Client: One phenylalanine in my target, a YbaB/EbfC DNA-binding family protein from Actinomycetes, meets side chains from two helices of my minibinder.

The target is: MPDDTDLAEVRLLRIPLRLRARSAQHGEELMRELALIQIGAQQHAREHVEESVPQRLLDLAAEAQTTYGAFSAAPDAEMAAALERGEEDLDVTYRVPRHVGPFVRRMRGILEEADEYCRQGEHLLTLAAPADVAAYRRWLFDQFERQIAGEDPQPWRGAE

The starting binder is: SLEKLKEIFKKAFELLYETIEEAEKEGEFENDEDAINFVQFFLKLFRELFGISYESLKEVFFNR

The predicted pose of the binder on its target:
């Protein structure tokens, strides 16, 4: 792990467990649709021209799974158990590298572009995030951005 | 089209890799552990947003 002074604590207060599950269901449906599309020319170019670049990312991700997966799994287990008990929300805490703020902001922009593309598309509207899922994801991004910048947590307050 | 939507999502992985390369070039990452931690954060973020496992991401975007 990097020096502990480079970590920020992100506290996600009153995570709406059923809405989080709906967000996951939407994500799985979206990925299933994307899996049916072959971007063969792009994949082919990566295999022949940029093979080392994609392979290094895969190597880093595999190492991340074996080294840090157990840390991420504990909050998932807590949330799954709480949902099974019929609880509506749960507080969880993550520790993240402090330097990720600009990355989070740019990532948010990309994902919002994708969702807007779905809303504008004639045959993609059913893949756009429902309003409550979009609000949940917006709140989640807000918490990472705010708390990495040193601001106080804001609990989930609903789809408004 | 779905192809264009998939291209937009691929920008997320391009951003991840570019960010790692820039950090290494500028000396902000001292070793592979720093890059691994950054990828770990990305995977956590995607899991919280979409509930998607790393294995599903590989299948969809890396054809593995």
């Amino acid at each position: 792990m990097p020096d502990d002074t480079d970590l920020a604590e992100v506290r996600l207060l009153r995570i709406p467990l059923r809405l989080r599950a709906r967000s996951a269901q939407h994500g799985e449906e979206l990925m299933r649709e994307l899996a049916l599309i072959q971007i063969g020319a792009q994949q082919h170019a990566r295999e022949h021209v940029e093979e080392s670049v994609p392979q290094r990312l895969l190597d880093l991700a595999a190492e991340a799974q074996t080294t840090y997966g157990a840390f991420s799994a504990a909050p998932d287990a807590e949330m799954a158990a709480a949902l099974e008990r019929g609880e509506e929300d749960l507080d969880v805490t993550y520790r993240v590298p402090r330097h990720v703020g600009p990355f989070v902001r740019r990532m948010r922009g990309i994902l919002e572009e994708a969702d807007e593309y779905c809303r504008q598309g004639e045959h993609l509207l059913t893949l756009a995030a429902p309003a409550d899922v979009a609000a949940y994801r917006r709140w989640l991004f807000d918490q990472f951005e705010r708390q990495i910048a040193g601001e106080d947590p804001q609990p989930w307050r609903g789809a408004e | 089209s779905l192809e264009k939507l998939k291209e937009i999502f691929k920008k997320a992985f391009e951003l991840l890799y570019e960010t790692i390369e820039e950090a290494e070039k500028e000396g902000e990452f001292e070793n592979d552990e720093d890059a691994i931690n950054f990828v770990q954060f990305f995977l956590k973020l995607f899991r919280e947003l979409f509930g998607i496992s790393y294995e599903s991401l590989k299948e969809v975007f890396f054809n593995r």

Consultant: That is target F103, in a mostly helical site. Every structure and binding outcome here is a computer model's prediction, not a measurement. Each mutant of the binder is compared with the baseline, the best design so far.

Client: What does K4Y+N31S do?

Consultant: It gives a predicted loss. Binder Y4 keeps the lysine's contact with target Y117 and adds a hydrogen bond to E113, but neighbouring binder L5 loses target L34 and Y117. Position 31 has no steady contact either way, and neither replacement can be blamed separately.

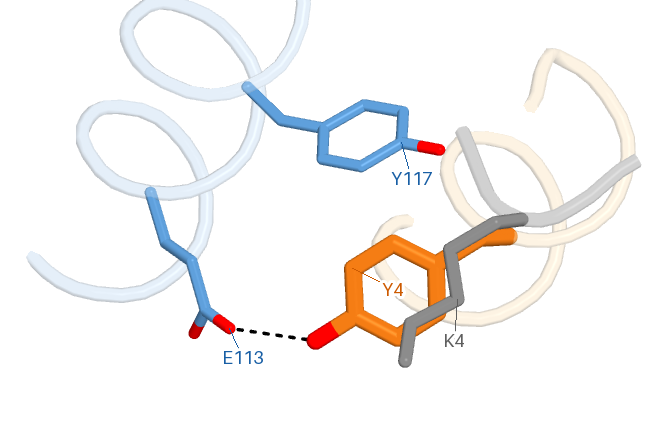
K4Y beside target E113 and Y117, with the old side chain gray, the new one orange and target residues blue, as in all close-ups. Throughout, dashed lines are the polar contacts of just the one model drawn; the text follows the consensus of the predictions, so the two can differ.

Client: And K6Y?

Consultant: Predicted binding is about unchanged, so the baseline stays. The lysine's hydrogen bond to the backbone of target L34 gives way to one with Q38, apparently an even trade.

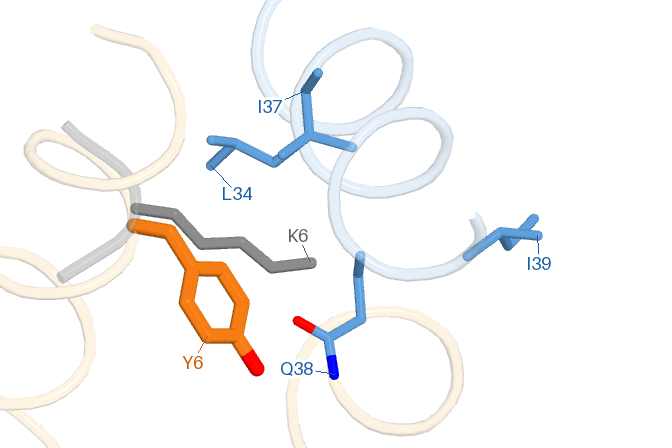
K6Y with target L34, I37, Q38 and I39.

Client: How about L5M+L49V?

Consultant: This mutant is less likely to bind, by the model. Binder M5 keeps target L34, A114 and C118 but loses Y117, while V49 retains the leucine's partners. That casts suspicion on the methionine without isolating it.

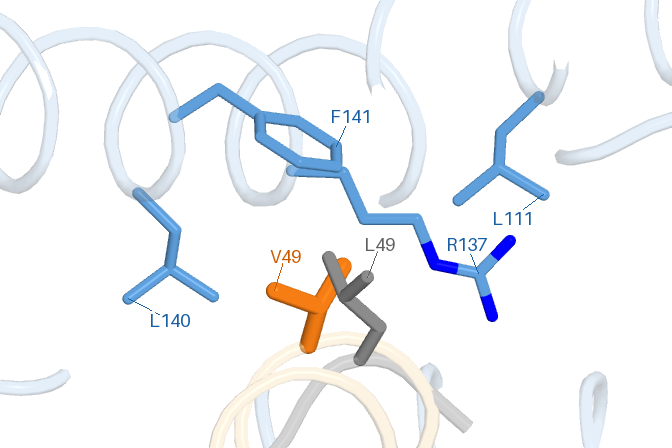
L49V with target L111, R137, L140 and F141.

Client: What about I20T?

Consultant: It makes no real predicted difference. The isoleucine only grazes target R56 and L60, so a smaller, polar side chain probably has little to lose.

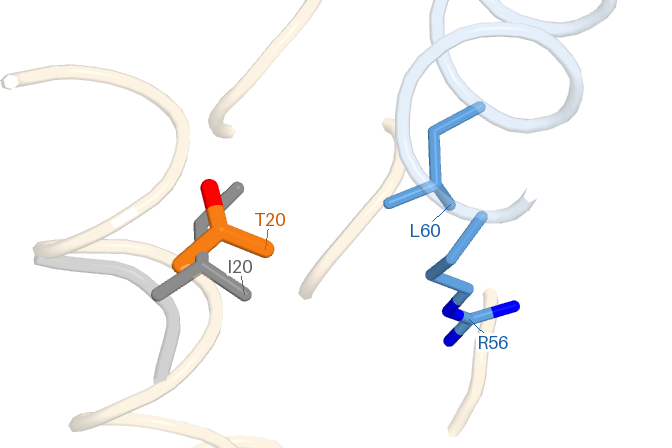
I20T near target R56 and L60.

Client: And A35Y?

Consultant: That is predicted to diminish binding sharply. Both side chains touch target L60, but the salt bridge from binder D32 to target R56 disappears. A spot that fits alanine's methyl group may lack room for a ring.

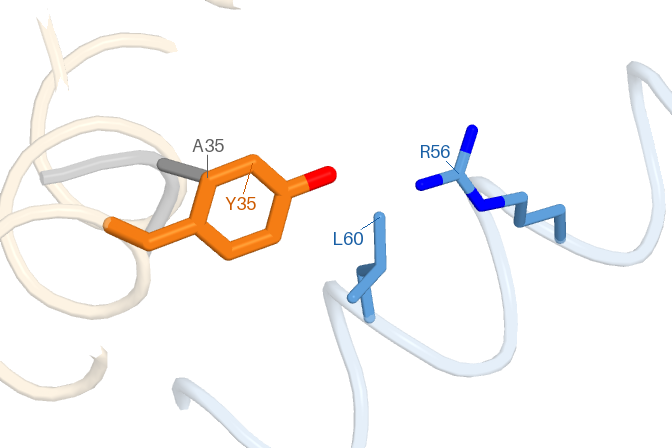
A35Y with target R56 and L60, the old binder laid onto the new pose.

Client: What happens with I8V?

Consultant: It brings a predicted loss. Valine still reaches target E113, A114 and Y117 and adds I110, while binder L5 and K6 lose contacts with target L34. The shorter side chain may subtly reseat the helix, though the contacts don't settle the cause.

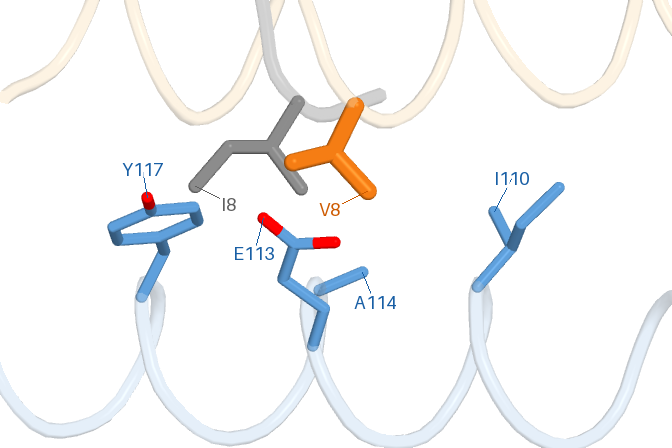
I8V with target I110, E113, A114 and Y117.

Client: And F50W?

Consultant: Predicted binding holds level. The larger ring keeps target L111 and R137 and swaps G27 for L30, and the residue's backbone now hydrogen-bonds to R137. Extra bulk seems tolerated but unrewarded.

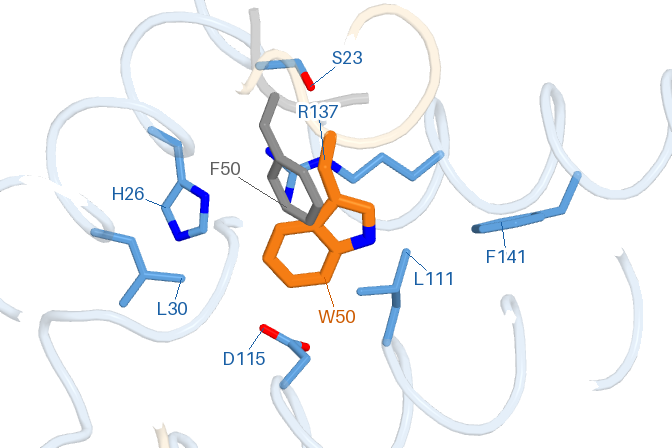
F50W among target S23, L30, L111, R137 and F141.

Client: How does R47L fare?

Consultant: It is less likely to bind, by the model. The arginine forms a salt bridge with target D76, whereas leucine merely brushes Y68. Losing that charge pair is the likely cost.

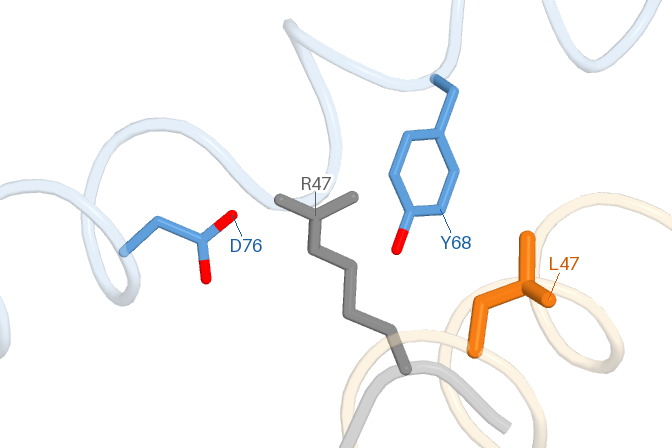
R47L with target Y68 and D76.

Client: What about N63Q?

Consultant: The prediction hardly moves. The longer glutamine reaches target Q38 and Q42 where asparagine has no steady partner, but these contacts near the binder's tail seem to add little.

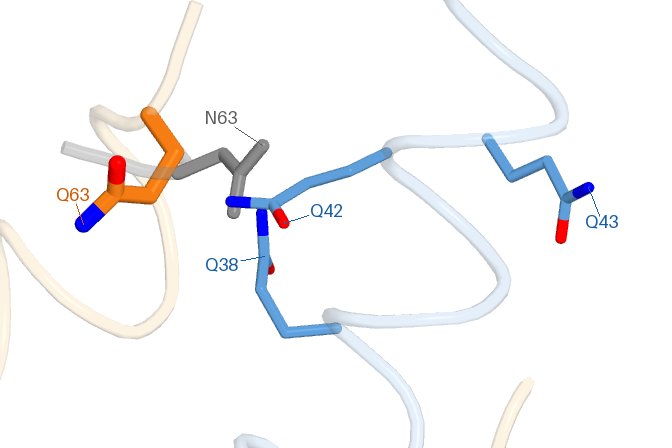
N63Q with target Q38, Q42 and Q43.

Client: And K44Q?

Consultant: It is neutral in the model. Contact moves from target F71 to Y94, one aromatic ring for another, and the lysine has no salt bridge to give up.

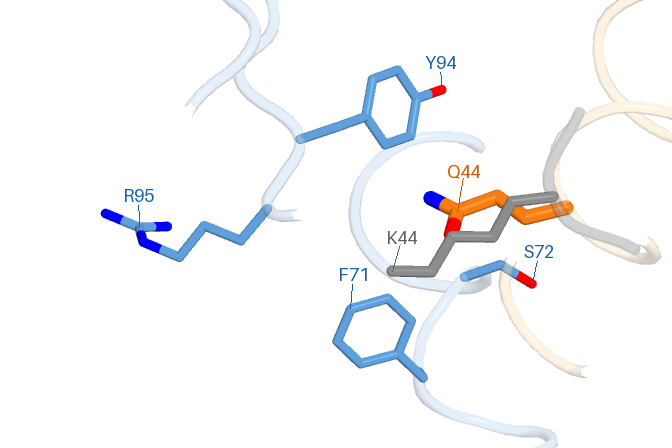
K44Q with target F71, S72, Y94 and R95.

Client: What does F50Q+K58Y do?

Consultant: It gives a predicted gain and becomes the baseline. Binder Q50 keeps target L111, releases G27 and makes a backbone hydrogen bond to R137, while position 58 has no steady contact before or after. Binder F46 gains target L111, and binder S56 gains target E28 and M31. Much of this also appears with the neutral F50W, so it doesn't fully explain the gain, and neither replacement earns sole credit.

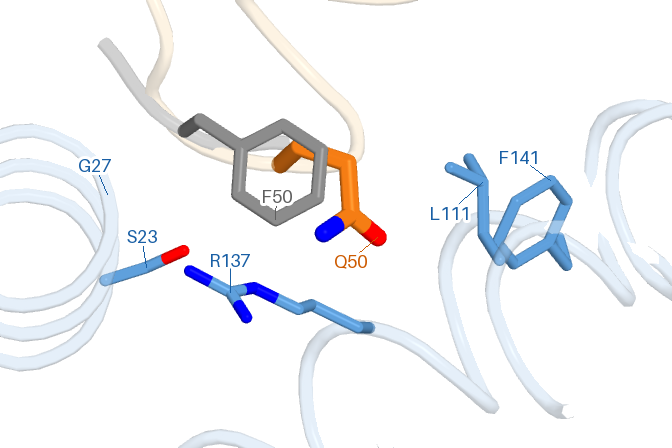
F50Q with target S23, G27, L111, R137 and F141.

Client: How about V60P+F61L?

Consultant: The result is a large predicted loss. Binder P60 keeps target A35 but loses M31 and L34, and L61 loses the phenylalanine's hold on M31. A hydrophobic patch is uncovered, and proline may also distort the binder's third helix.

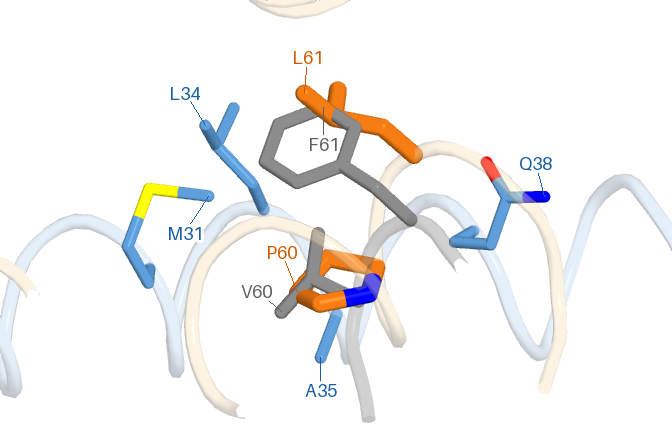
V60P+F61L with target M31, L34, A35 and Q38.

Client: And L49V alone?

Consultant: It is predicted to boost binding, and the baseline takes it on. Like leucine, valine touches target L140, F141 and F144 and makes a backbone hydrogen bond to R137. The smaller side chain may fit more comfortably, but the contacts show no difference. The earlier loss with L5M+L49V could reflect either the methionine or the different baseline.

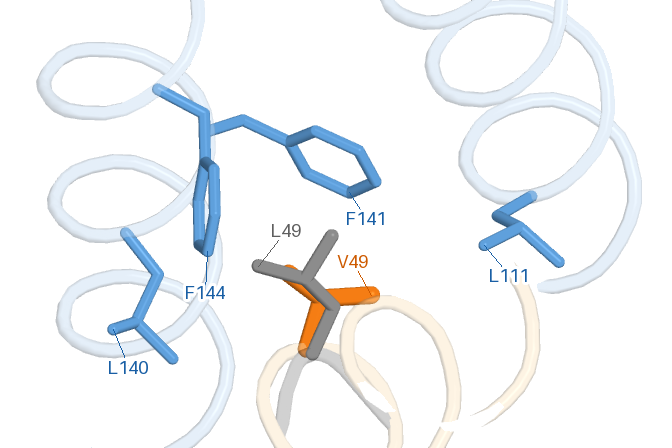
L49V with target L111, L140, F141 and F144.

Client: What about R47T+V49D?

Consultant: This mutant is far less likely to bind, by the model. Binder T47 loses the bridge to target D76. Binder D49 pairs with target R20 but gives up F141 and F144, while binder E48 loses its bonds to target R20 and Y94. A charge probably suits this hydrophobic spot poorly, though both replacements may contribute.

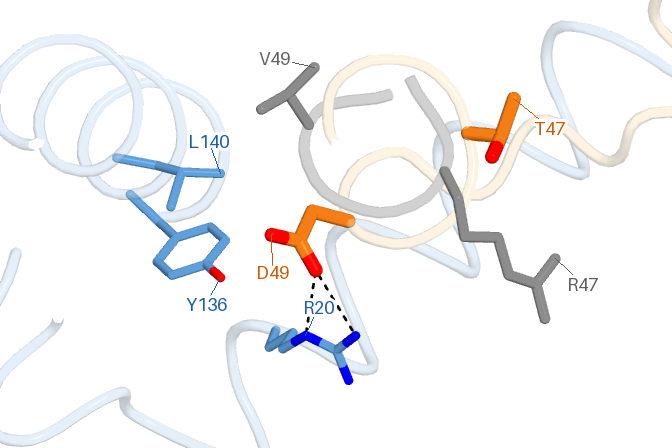
R47T+V49D with target R20, Y136 and L140, the old binder laid onto the new pose.

Client: And K4I+N37Y?

Consultant: Predicted binding stays much the same, as does the baseline. Binder I4 keeps target Y117. Binder Y37 spreads over target M1, P2, L7, F71 and P97 and hydrogen-bonds to the R95 backbone, where asparagine makes only glancing contact. A broader interface need not mean better predicted binding.

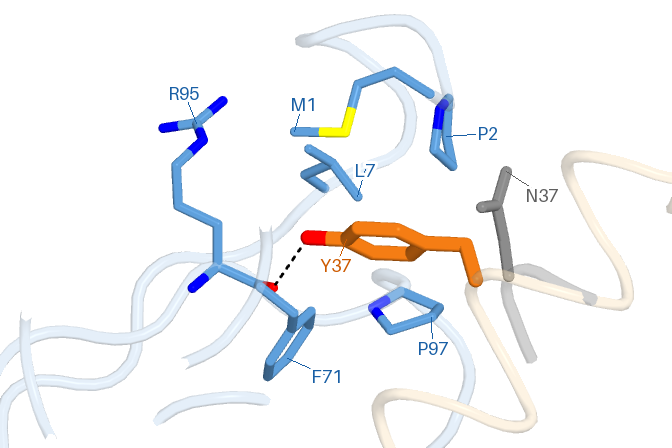
N37Y with target M1, P2, L7, F71, R95 and P97.

Client: How does F13L+L45K fare?

Consultant: The pair is predicted to diminish binding. Binder position 13 only skims target V53 and L57 in either form. Binder K45 keeps target F144 and adds Y94, but brings a charge into nonpolar surroundings. That is the likelier cause, although F13L could disturb the binder's own packing.

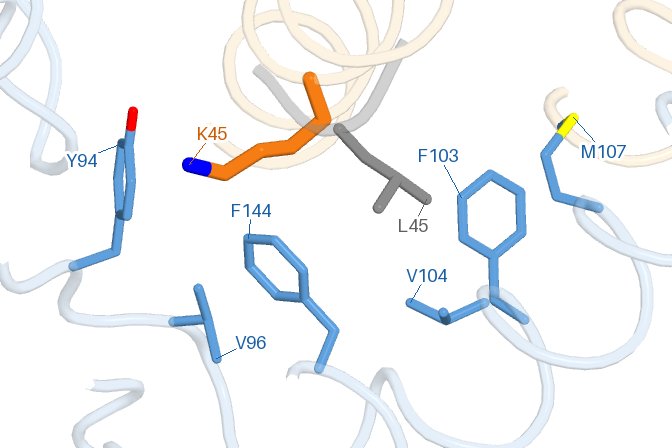
L45K among target Y94, V96, F103, V104, M107 and F144.

Client: What about I8V+K44M?

Consultant: There is no appreciable predicted change. Binder V8 loses target Y117, while M44 settles against target Y94 and F144 where lysine only grazes F71. Methionine may offset the cost seen with I8V alone, but the baseline has changed since then.

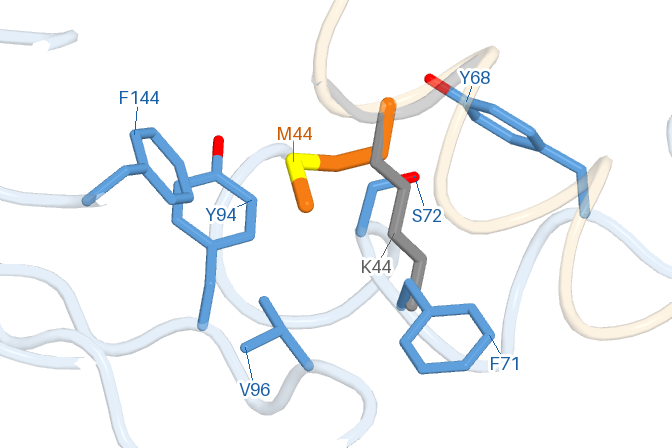
K44M with target Y68, F71, Y94, V96 and F144.

Client: And E3N+A12K?

Consultant: Here the predicted loss is large. Binder N3 loses target I37, K12 loses target M107, and the pose shifts, with binder L5 leaving target A114 and C118. A long, charged side chain probably cannot fit where alanine does, though the two effects aren't separated.

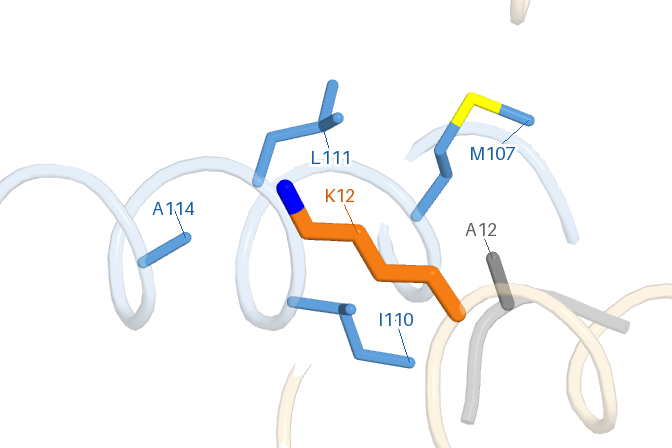
A12K with target M107, I110, L111 and A114.

Client: What does I52L do?

Consultant: It is predicted to diminish binding greatly. Leucine touches target G27 and M31 just as isoleucine does, yet binder A12 loses target M107 and binder V60 loses target L34. The local contacts don't explain so large a drop, but branching close to the backbone may help set this loop's shape.

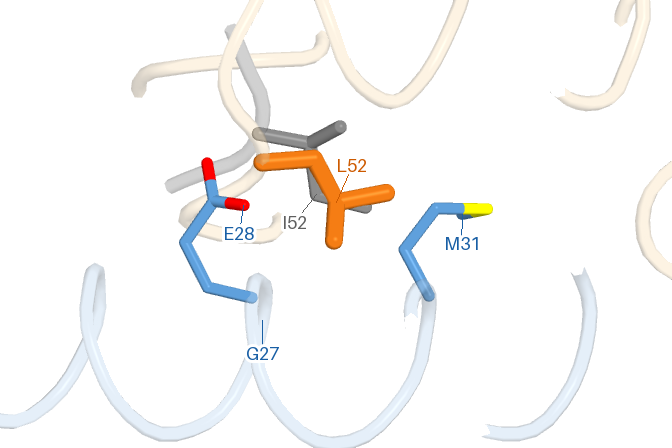
I52L with target G27, E28 and M31.

Client: Which design comes out on top?

Consultant: The one carrying L49V+F50Q+K58Y. It is more likely to bind than the start, by the model, and its interface is confidently predicted.

Its sequence is: SLEKLKEIFKKAFELLYETIEEAEKEGEFENDEDAINFVQFFLKLFREVQGISYESLYEVFFNR

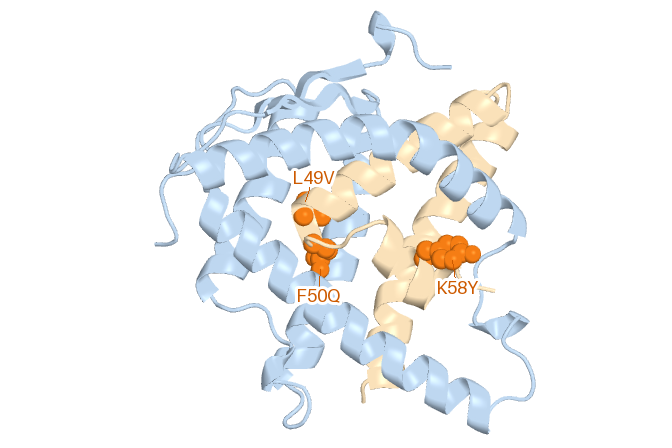
The final complex, with the target pale blue, the binder pale orange and side chains that differ from the start as orange spheres.

Client: So what does this target want from a binder?

Consultant: The predictions favor a closely fitted hydrophobic face. Binder L5, I8 and F9 cover the region around target A114, while L15, L16, F38, F41 and F42 surround target F103, though most of these are never varied. Binder L45 and V49 meet target F144, with valine preferred to leucine at 49 alongside Q50 and Y58. Binder I52, V60 and F61 cover target M31.

Among polar contacts, they favor keeping binder R47 opposite target D76, and the best design also pairs binder E48 with target R20 and binder D32 with target R56. Binder positions 6, 20, 44, 50 and 63 tolerate some variety. The predictions argue for alanine at 35 and isoleucine at 52. Less certainly, because these replacements come in pairs, they argue against proline at 60 and against charges at 12, 45 and 49.